Target, a Single Cache domain-containing protein from Betaproteobacteria: MNRFISFFTATFLAFASLTSFAQDAPRATTADAEAMVKKAIAHYKKNGKEKAIADFNKNPGPFVDRDLYVTVYTPDAMALAHINPKMVGKNMMELRDGDGKYHIKERMEAAQKAEKGWQDFTFFNPVSKKIEPKRMYWEKHDGLIFACGAYKA

Starting binder, a 79-residue minibinder: EEEEDEEEFNDEDDEKFIKSLQSALKVLKKLKKNGDDDDAFDLYIIVQKKISEFMKHANPKTKKIIKKLFAKMMKVAFD

Predicted starting complex, target first:
Amino acid sequence: MNRFISFFTATFLAFASLTSFAQDAPRATTADAEAMVKKAIAHYKKNGKEKAIADFNKNPGPFVDRDLYVTVYTPDAMALAHINPKMVGKNMMELRDGDGKYHIKERMEAAQKAEKGWQDFTFFNPVSKKIEPKRMYWEKHDGLIFACGAYKA
Amino acid sequence: EEEEDEEEFNDEDDEKFIKSLQSALKVLKKLKKNGDDDDAFDLYIIVQKKISEFMKHANPKTKKIIKKLFAKMMKVAFD
Repeated sequence: MNRFISFFTATFLAFASLTSFAQDAPRATTADAEAMVKKAIAHYKKNGKEKAIADFNKNPGPFVDRDLYVTVYTPDAMALAHINPKMVGKNMMELRDGDGKYHIKERMEAAQKAEKGWQDFTFFNPVSKKIEPKRMYWEKHDGLIFACGAYKA
Repeated sequence: EEEEDEEEFNDEDDEKFIKSLQSALKVLKKLKKNGDDDDAFDLYIIVQKKISEFMKHANPKTKKIIKKLFAKMMKVAFD
């Protein structure tokens, strides 16, 4: 009788410890998004355009982390890298965000005046499957616009 | 009398637009299911433009419904 009670108590404590380890990782931050762009540009410099773009388009892959992903656009908004492979090769200039803003056109215009910056807009989150606010870091390199955003659920 | 009908008429125009968006969503889903991704993207862009134009004069109830439909369309287009 007492041996069953002791075993049950020990098992209960071990199970409680395991549940406290839960997989509630914090959501990616804007600092993580900036770091992802820096990583992508460094990878591009090391491996060349064709290899780097192919790697950015891998999902799963080294440039997808939770709901962070890298996009790469030409100055006229042709998508070279995107989380959705069916968007690659499409001109995104006329795309509007969840609030009706031309967020890609705005980024391309900002990129004519600066080498890097931040942008806020709303878009589909491929992990949550919801339209969420997003703060995006973008940076120019080799005539291309690299970007990654953190979702603010 | 006719001025009161104008407000009800605008609500009826809003209902017709909502029904057209519901139909466009069905077409968008079918295009995506069939792998017609270029046509799906083109439809999505056209519908975005129509929504933007209509939202200028839609009543607040209609705006909420349109925003929900647009979110569903964006999910279909980009999922």

The site was built mostly from the target's K86 to G98 stretch and the strand residues F123, F124, K129 and I131. It combined a hydrophobic patch (M87, M92, L95, F123, F124) with charged residues such as K86, K90 and R96. The binder met it with its second helix, through residues from D37 to S52, and with its third helix and tail, from F70 to D79.

Every structure and outcome here is a computer model's reading of the interface, and none was measured in a lab. Each candidate carried one swap and was compared with the working design, meaning the best one up to that point.

## Candidate 1: S52F

The binder's S52, in helix 2, made a hydrogen bond to the target's R96. Replacing it with phenylalanine was predicted to boost binding greatly, and S52F entered the working design. The hydrogen bond was gone, but the ring lay against the target's R96, D99 and G100. Glycine leaves backbone exposed and arginine has a long aliphatic stem, so this polar loop probably offered a good surface for a flat ring.

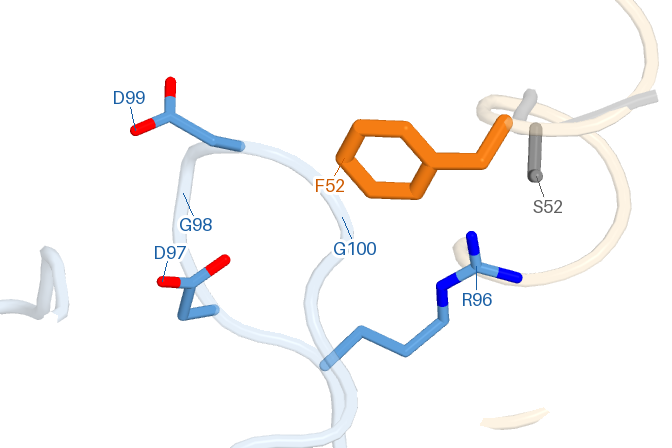
S52F beside the target's R96 to G100, with the old side chain in gray, the new one in orange and target residues in blue. Each close-up shows one of several predicted models, with close polar atoms joined by dashes; a bond that most other predictions lack is treated as absent in the text.

## Candidate 2: M74R

In helix 3, the binder's M74 nestled against the target's F123, F124 and I131. The arginine version came out far behind in the prediction. The model could not place this binder with confidence, so there were no new contacts to interpret. A likely cause was the cost of pushing a charge in among hydrophobic side chains.

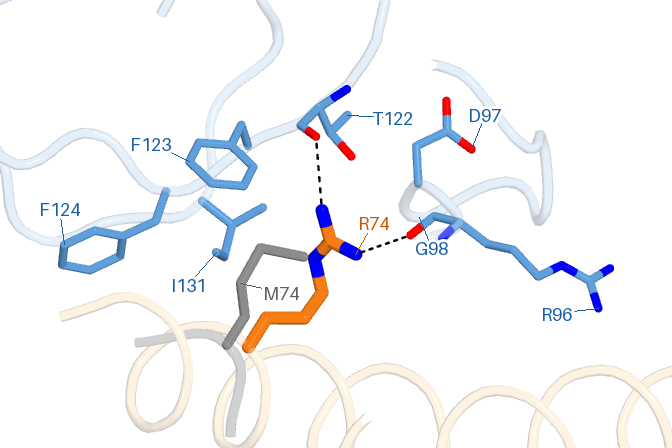
M74R with the target's R96 to G98, T122 to F124 and I131.

## Candidate 3: F78E

Near the end of helix 3, the binder's F78 touched the target's M87, L95, F123 and F124, while its backbone hydrogen-bonded to N84. Glutamate here was expected to reduce affinity. The backbone bond survived, but the side chain reached only F123. A smaller, charged group presumably covered this greasy patch poorly and paid a price for shedding water.

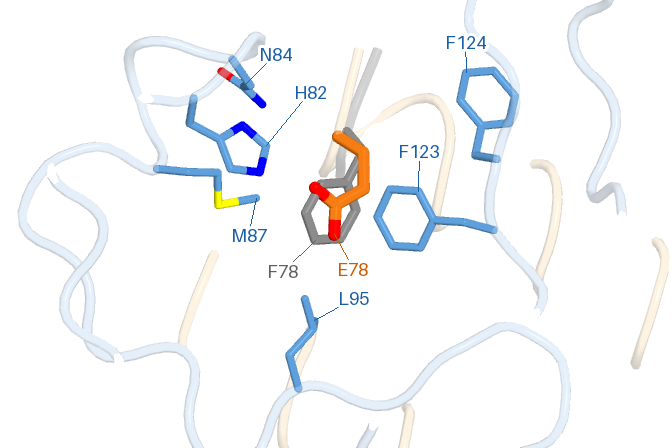
F78E among the target's H82, N84, M87, L95, F123 and F124.

## Candidate 4: D37P

The binder's D37, early in helix 2, rested on the target's K86 and formed a salt bridge with it. The swap to proline was predicted to be harmful. P37 still touched K86 but had no charge to pair with it. That suggested the salt bridge mattered, although proline's backbone restrictions could also have contributed.

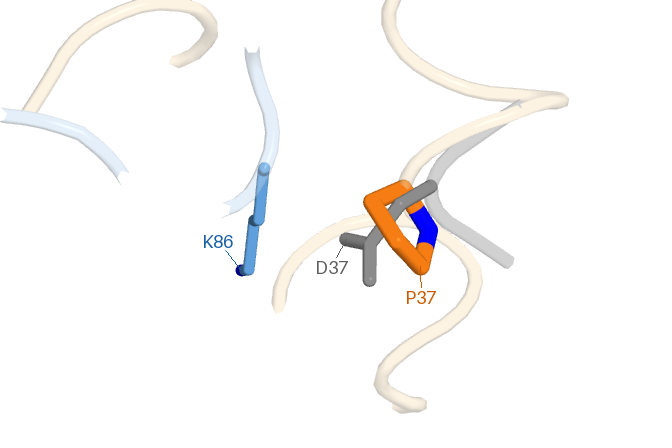
D37P next to the target's K86.

## Candidate 5: F78W

This swap put tryptophan where the binder's F78 contacted the target's M87, L95, F123 and F124. Predicted binding hardly moved, and the working design kept phenylalanine. W78 preserved those contacts and the backbone bond to N84, and also reached the target's H82 and M92, while the binder's Y44 lost touch with L95. The patch apparently had room for a larger ring without rewarding it.

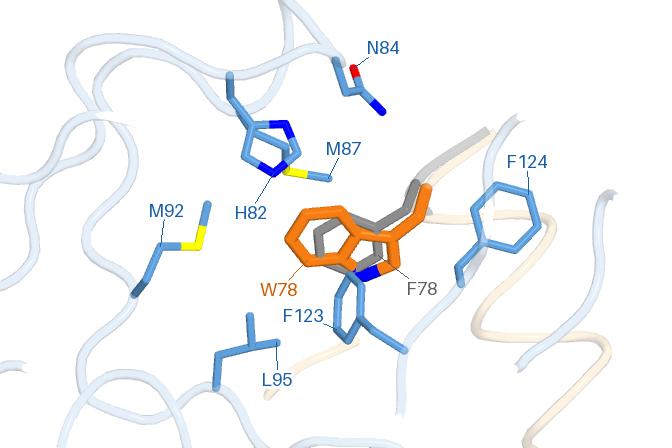
F78W with the target's H82, N84, M87, M92, L95, F123 and F124.

## Candidate 6: K49E

The binder's K49, in helix 2, had no consistent contact with the target. Reversing its charge was expected to enhance affinity, so K49E joined S52F in the working design. E49 formed a salt bridge with the target's R96 and both touched and hydrogen-bonded to Y102. The binder's Q48 also gained a hydrogen bond to the backbone of the target's E94. Most likely, an acid complemented R96 where lysine had offered only a like charge.

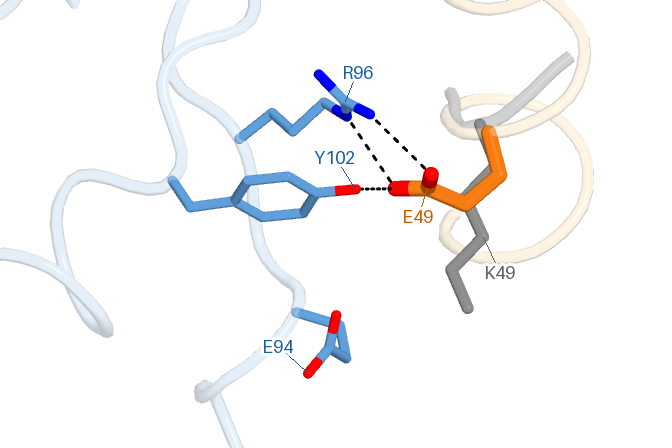
K49E near the target's E94, R96 and Y102.

## Candidate 7: I45M

I45, in the binder's second helix, leaned on the target's E94 and L95. Methionine was predicted to be harmless but no improvement, and it was not kept. M45 touched the same residues, although the binder's Y44 slipped off L95 and its E49 no longer lay against Y102. Either hydrophobic side chain seemed able to cover this spot.

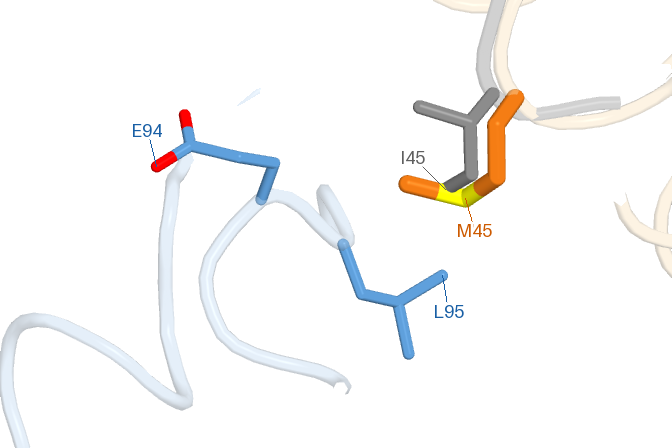
I45M against the target's E94 and L95.

## Candidate 8: Y44M

The ring of the binder's Y44, also in helix 2, sat against the target's L95. Changing it to methionine was predicted to diminish binding. M44 found no stable partner, and the binder lost close contact between its E49 and the target's Y102, and between its M74 and F124. A flexible chain may have supported the surrounding interface less well than a broad ring.

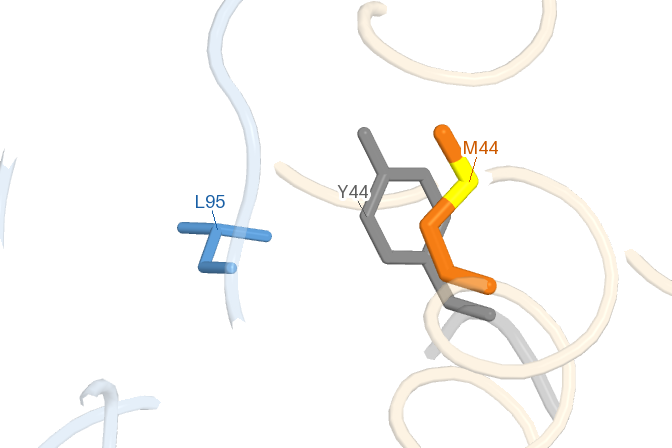
Y44M near the target's L95.

## Candidate 9: F78Y

Tyrosine added a hydroxyl to the binder's F78, which sat among the target's M87, L95, F123 and F124 with its backbone bonded to N84. This was expected to hurt a great deal. Y78 kept the ring contacts, but the N84 bond disappeared, as did the packing of the binder's E49 against the target's Y102. Since tryptophan had been tolerated, bulk alone was an unlikely cause. A hydroxyl at the ring's tip may have been hard to accommodate, shifting the backbone.

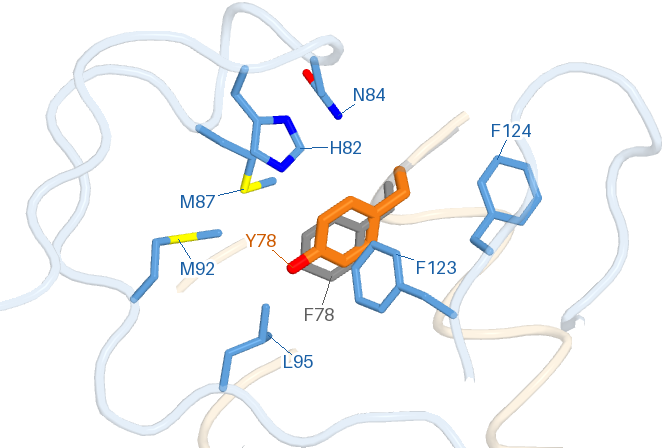
F78Y amid the target's H82, N84, M87, M92, L95, F123 and F124.

## Candidate 10: E49A

The binder's E49 paired with the target's R96 and hydrogen-bonded to Y102. Trimmed to alanine, it came out behind in the prediction. A49 made no lasting contact, and the bond from the binder's Q48 to the target's E94 backbone vanished too. This suggested that glutamate contributed attraction of its own, beyond simply removing the original lysine.

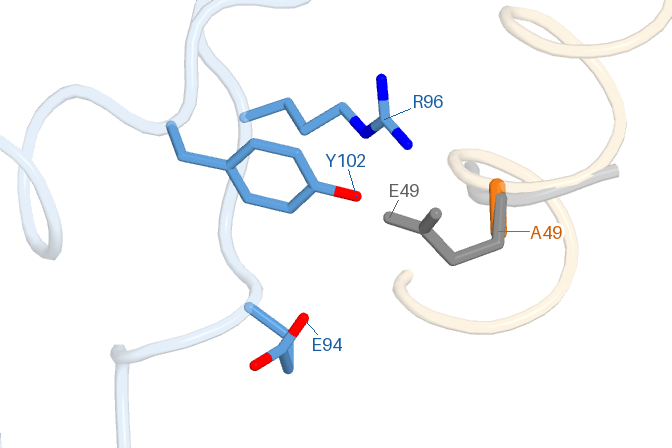
E49A with the target's E94, R96 and Y102.

## Candidate 11: K75V

In helix 3, the binder's K75 lay against the target's F124. Valine made no real difference to expected affinity, so lysine stayed. V75 touched F124 as well. The contact probably needed only the carbon atoms near the backbone, with little help from lysine's charged tip.

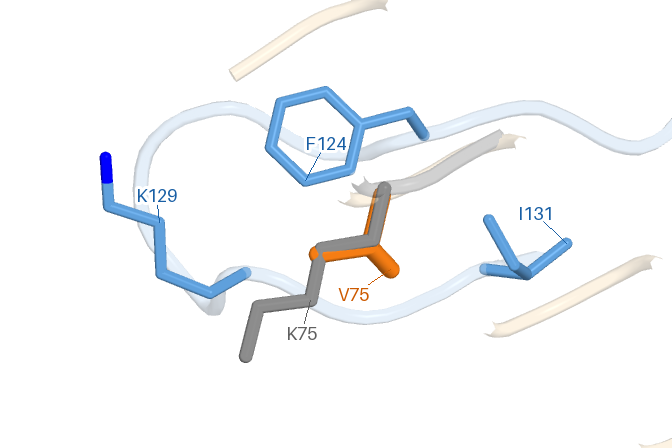
K75V beside the target's F124, K129 and I131.

## Candidate 12: Y44G

Glycine removed the side chain through which the binder's Y44 touched the target's L95. The prediction put this candidate behind the working design. G44 had no steady contact, and the binder's E49 stopped packing against the target's Y102, though its A77 gained a backbone hydrogen bond to N84. As with methionine, losing the ring was the likely problem, and glycine may also have loosened the helix.

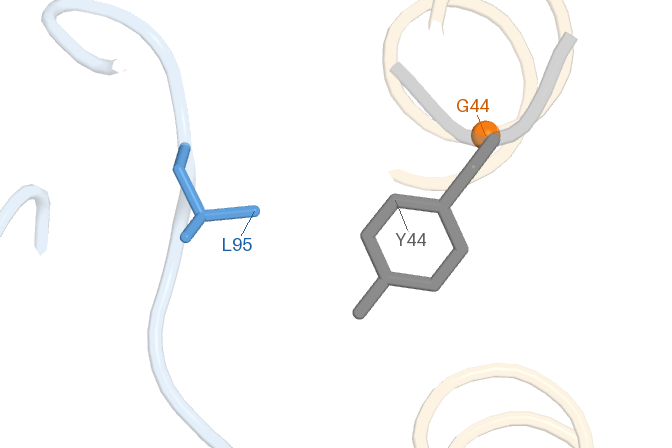
Y44G close to the target's L95.

## Candidate 13: E49P

Here proline replaced the binder's E49, the partner of the target's R96 and Y102. The swap was predicted to diminish binding severely. P49 made no stable contact, and the interface rearranged well beyond it. The binder's D37 and D38 lost their salt bridges to the target's K86 and K90, and its F41 moved from K90 to K86. Its D42 now paired with K90, and its K75 reached I131. Alanine had also removed the acid at a smaller cost, so proline probably distorted helix 2 as well.

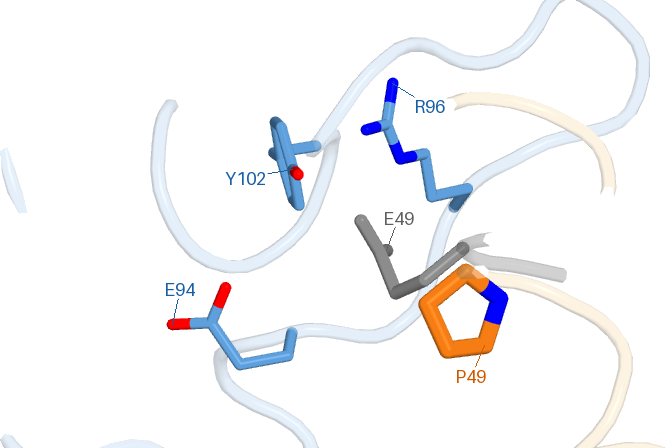
E49P near the target's E94, R96 and Y102.

## Candidate 14: F41L

The binder's F41, in helix 2, spanned the target's M87, K90 and M92. Leucine in its place was expected to hurt. L41 held on to M87 and K90 but fell short of M92. Hydrophobic character alone seemed insufficient, perhaps because it took the ring's reach to cover both methionines.

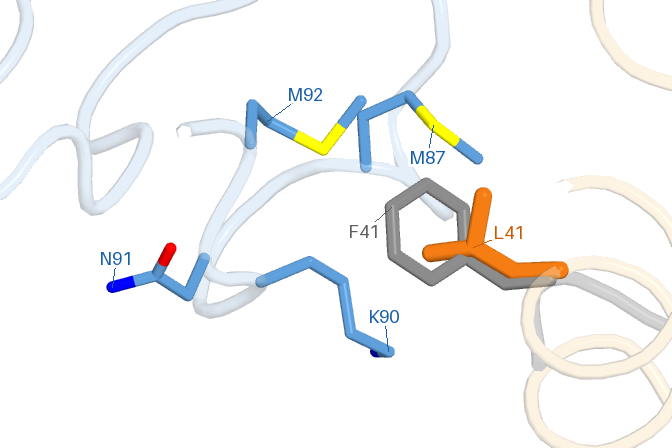
F41L with the target's M87, K90, N91 and M92.

## Candidate 15: E49D

Aspartate shortened the binder's E49, which engaged the target's R96 and Y102, by one carbon. The two versions came out about level in the prediction, and glutamate was retained. D49 kept the salt bridge to R96 but no longer reached Y102. Together with the lysine, alanine and proline results, this pointed to the charge pair as the main benefit.

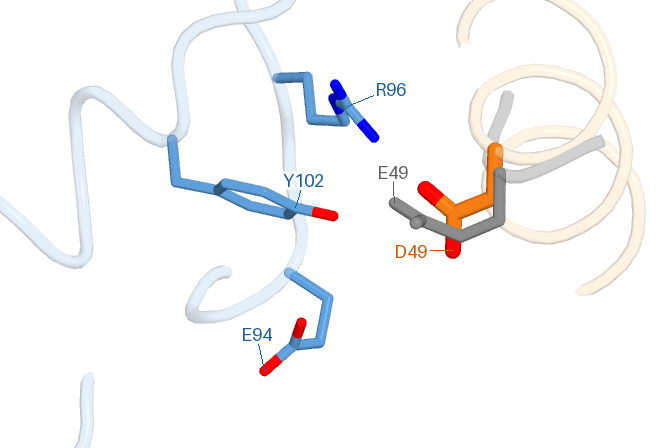
E49D alongside the target's E94, R96 and Y102.

## Candidate 16: F78I

Isoleucine took the place of the binder's F78 ring, which covered the target's M87, L95, F123 and F124. This was predicted to be harmful. I78 kept L95, F123 and the backbone bond to N84, but missed M87 and F124. Elsewhere, the binder's D79 drew away from F124 and K129, and its E49 stopped packing against Y102. New contacts from the binder's F52 to G98 and A71 to I131 did not compensate. The branched side chain was probably too short to fill the patch.

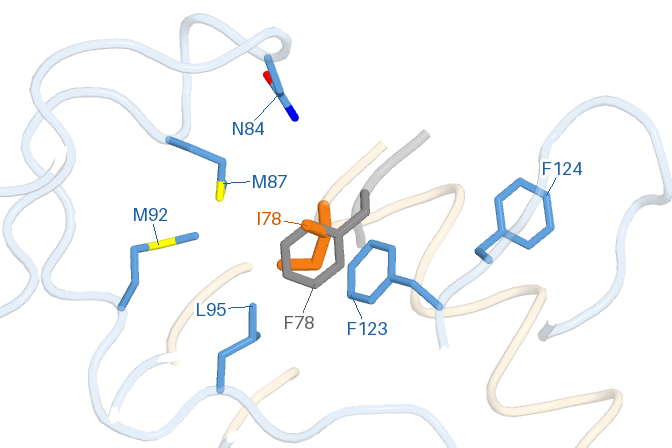
F78I among the target's N84, M87, M92, L95, F123 and F124.

## Candidate 17: F41A

This swap cut the binder's F41, which touched the target's M87, K90 and M92, down to a methyl group. Expected affinity dropped. A41 had no consistent contact, and the binder's E49 no longer rested on the target's Y102. Like leucine, alanine presumably left uncovered some hydrophobic surface that the ring had buried.

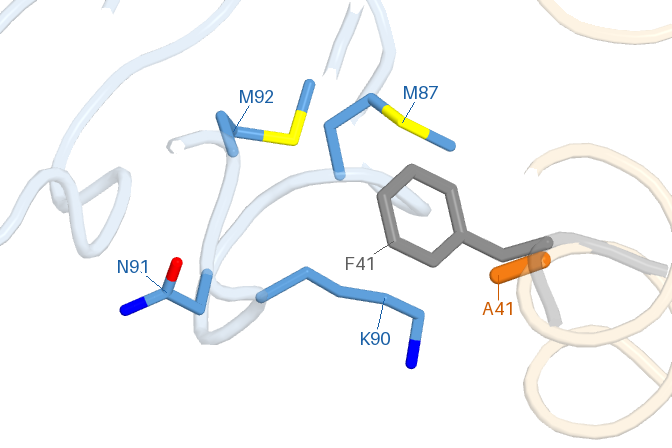
F41A facing the target's M87, K90, N91 and M92.

## Candidate 18: F78W

Tryptophan was tried again, now with K49E present, in place of the binder's F78 and its contacts with the target's M87, L95, F123 and F124. Once more it was predicted to be neutral, and phenylalanine remained. W78 kept those contacts and the N84 bond and added H82 and M92, this time without costing the binder's Y44 its contact. The contacts did not explain why the wider coverage brought no gain.

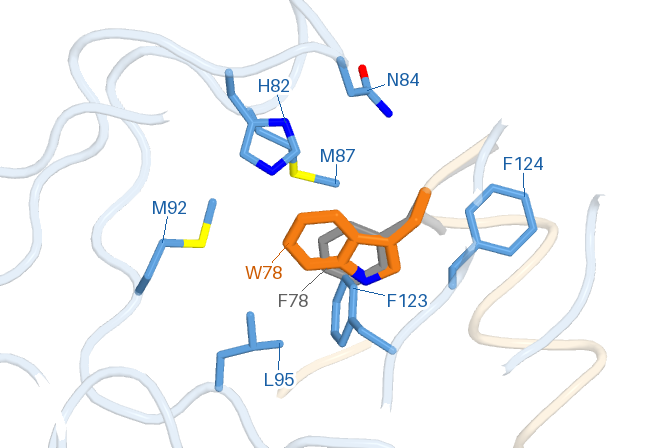
F78W surrounded by the target's H82, N84, M87, M92, L95, F123 and F124.

## The final design and what the target wants

The best design overall was candidate 6, carrying S52F+K49E: EEEEDEEEFNDEDDEKFIKSLQSALKVLKKLKKNGDDDDAFDLYIIVQEKIFEFMKHANPKTKKIIKKLFAKMMKVAFD

It came out far ahead of the start in the prediction, with a confidently modelled interface. That model also showed a salt bridge between the binder's K67 and the target's D99, which no swap tested.

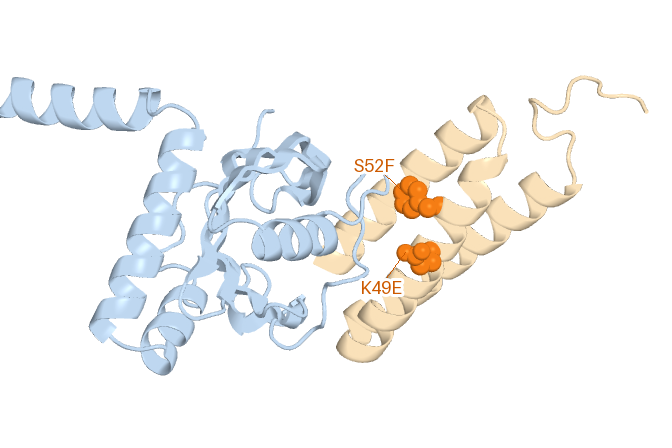
The whole final complex, with the target in pale blue, the binder in pale orange and the side chains changed from the start as orange spheres.

The predictions favored broad, nonpolar side chains over the target's hydrophobic patch. On the binder, that meant phenylalanine or tryptophan at 78, phenylalanine at 41 across the target's M87 and M92, tyrosine at 44 beside L95, and methionine at 74 against F123, F124 and I131. Binder positions 45 and 75 were more forgiving, accepting methionine and valine respectively.

Around that core, they favored phenylalanine at binder position 52 against the target's R96, D99 and G100, which gave the largest predicted gain. They also favored acids facing the target's basic residues: glutamate or aspartate at 49 for R96, and aspartate at 37 for K86.

The changes to avoid, by these predictions, were arginine at 74, glutamate or tyrosine at 78, smaller nonaromatic side chains at 41, 44 or 78, and proline at 37 or 49 in helix 2.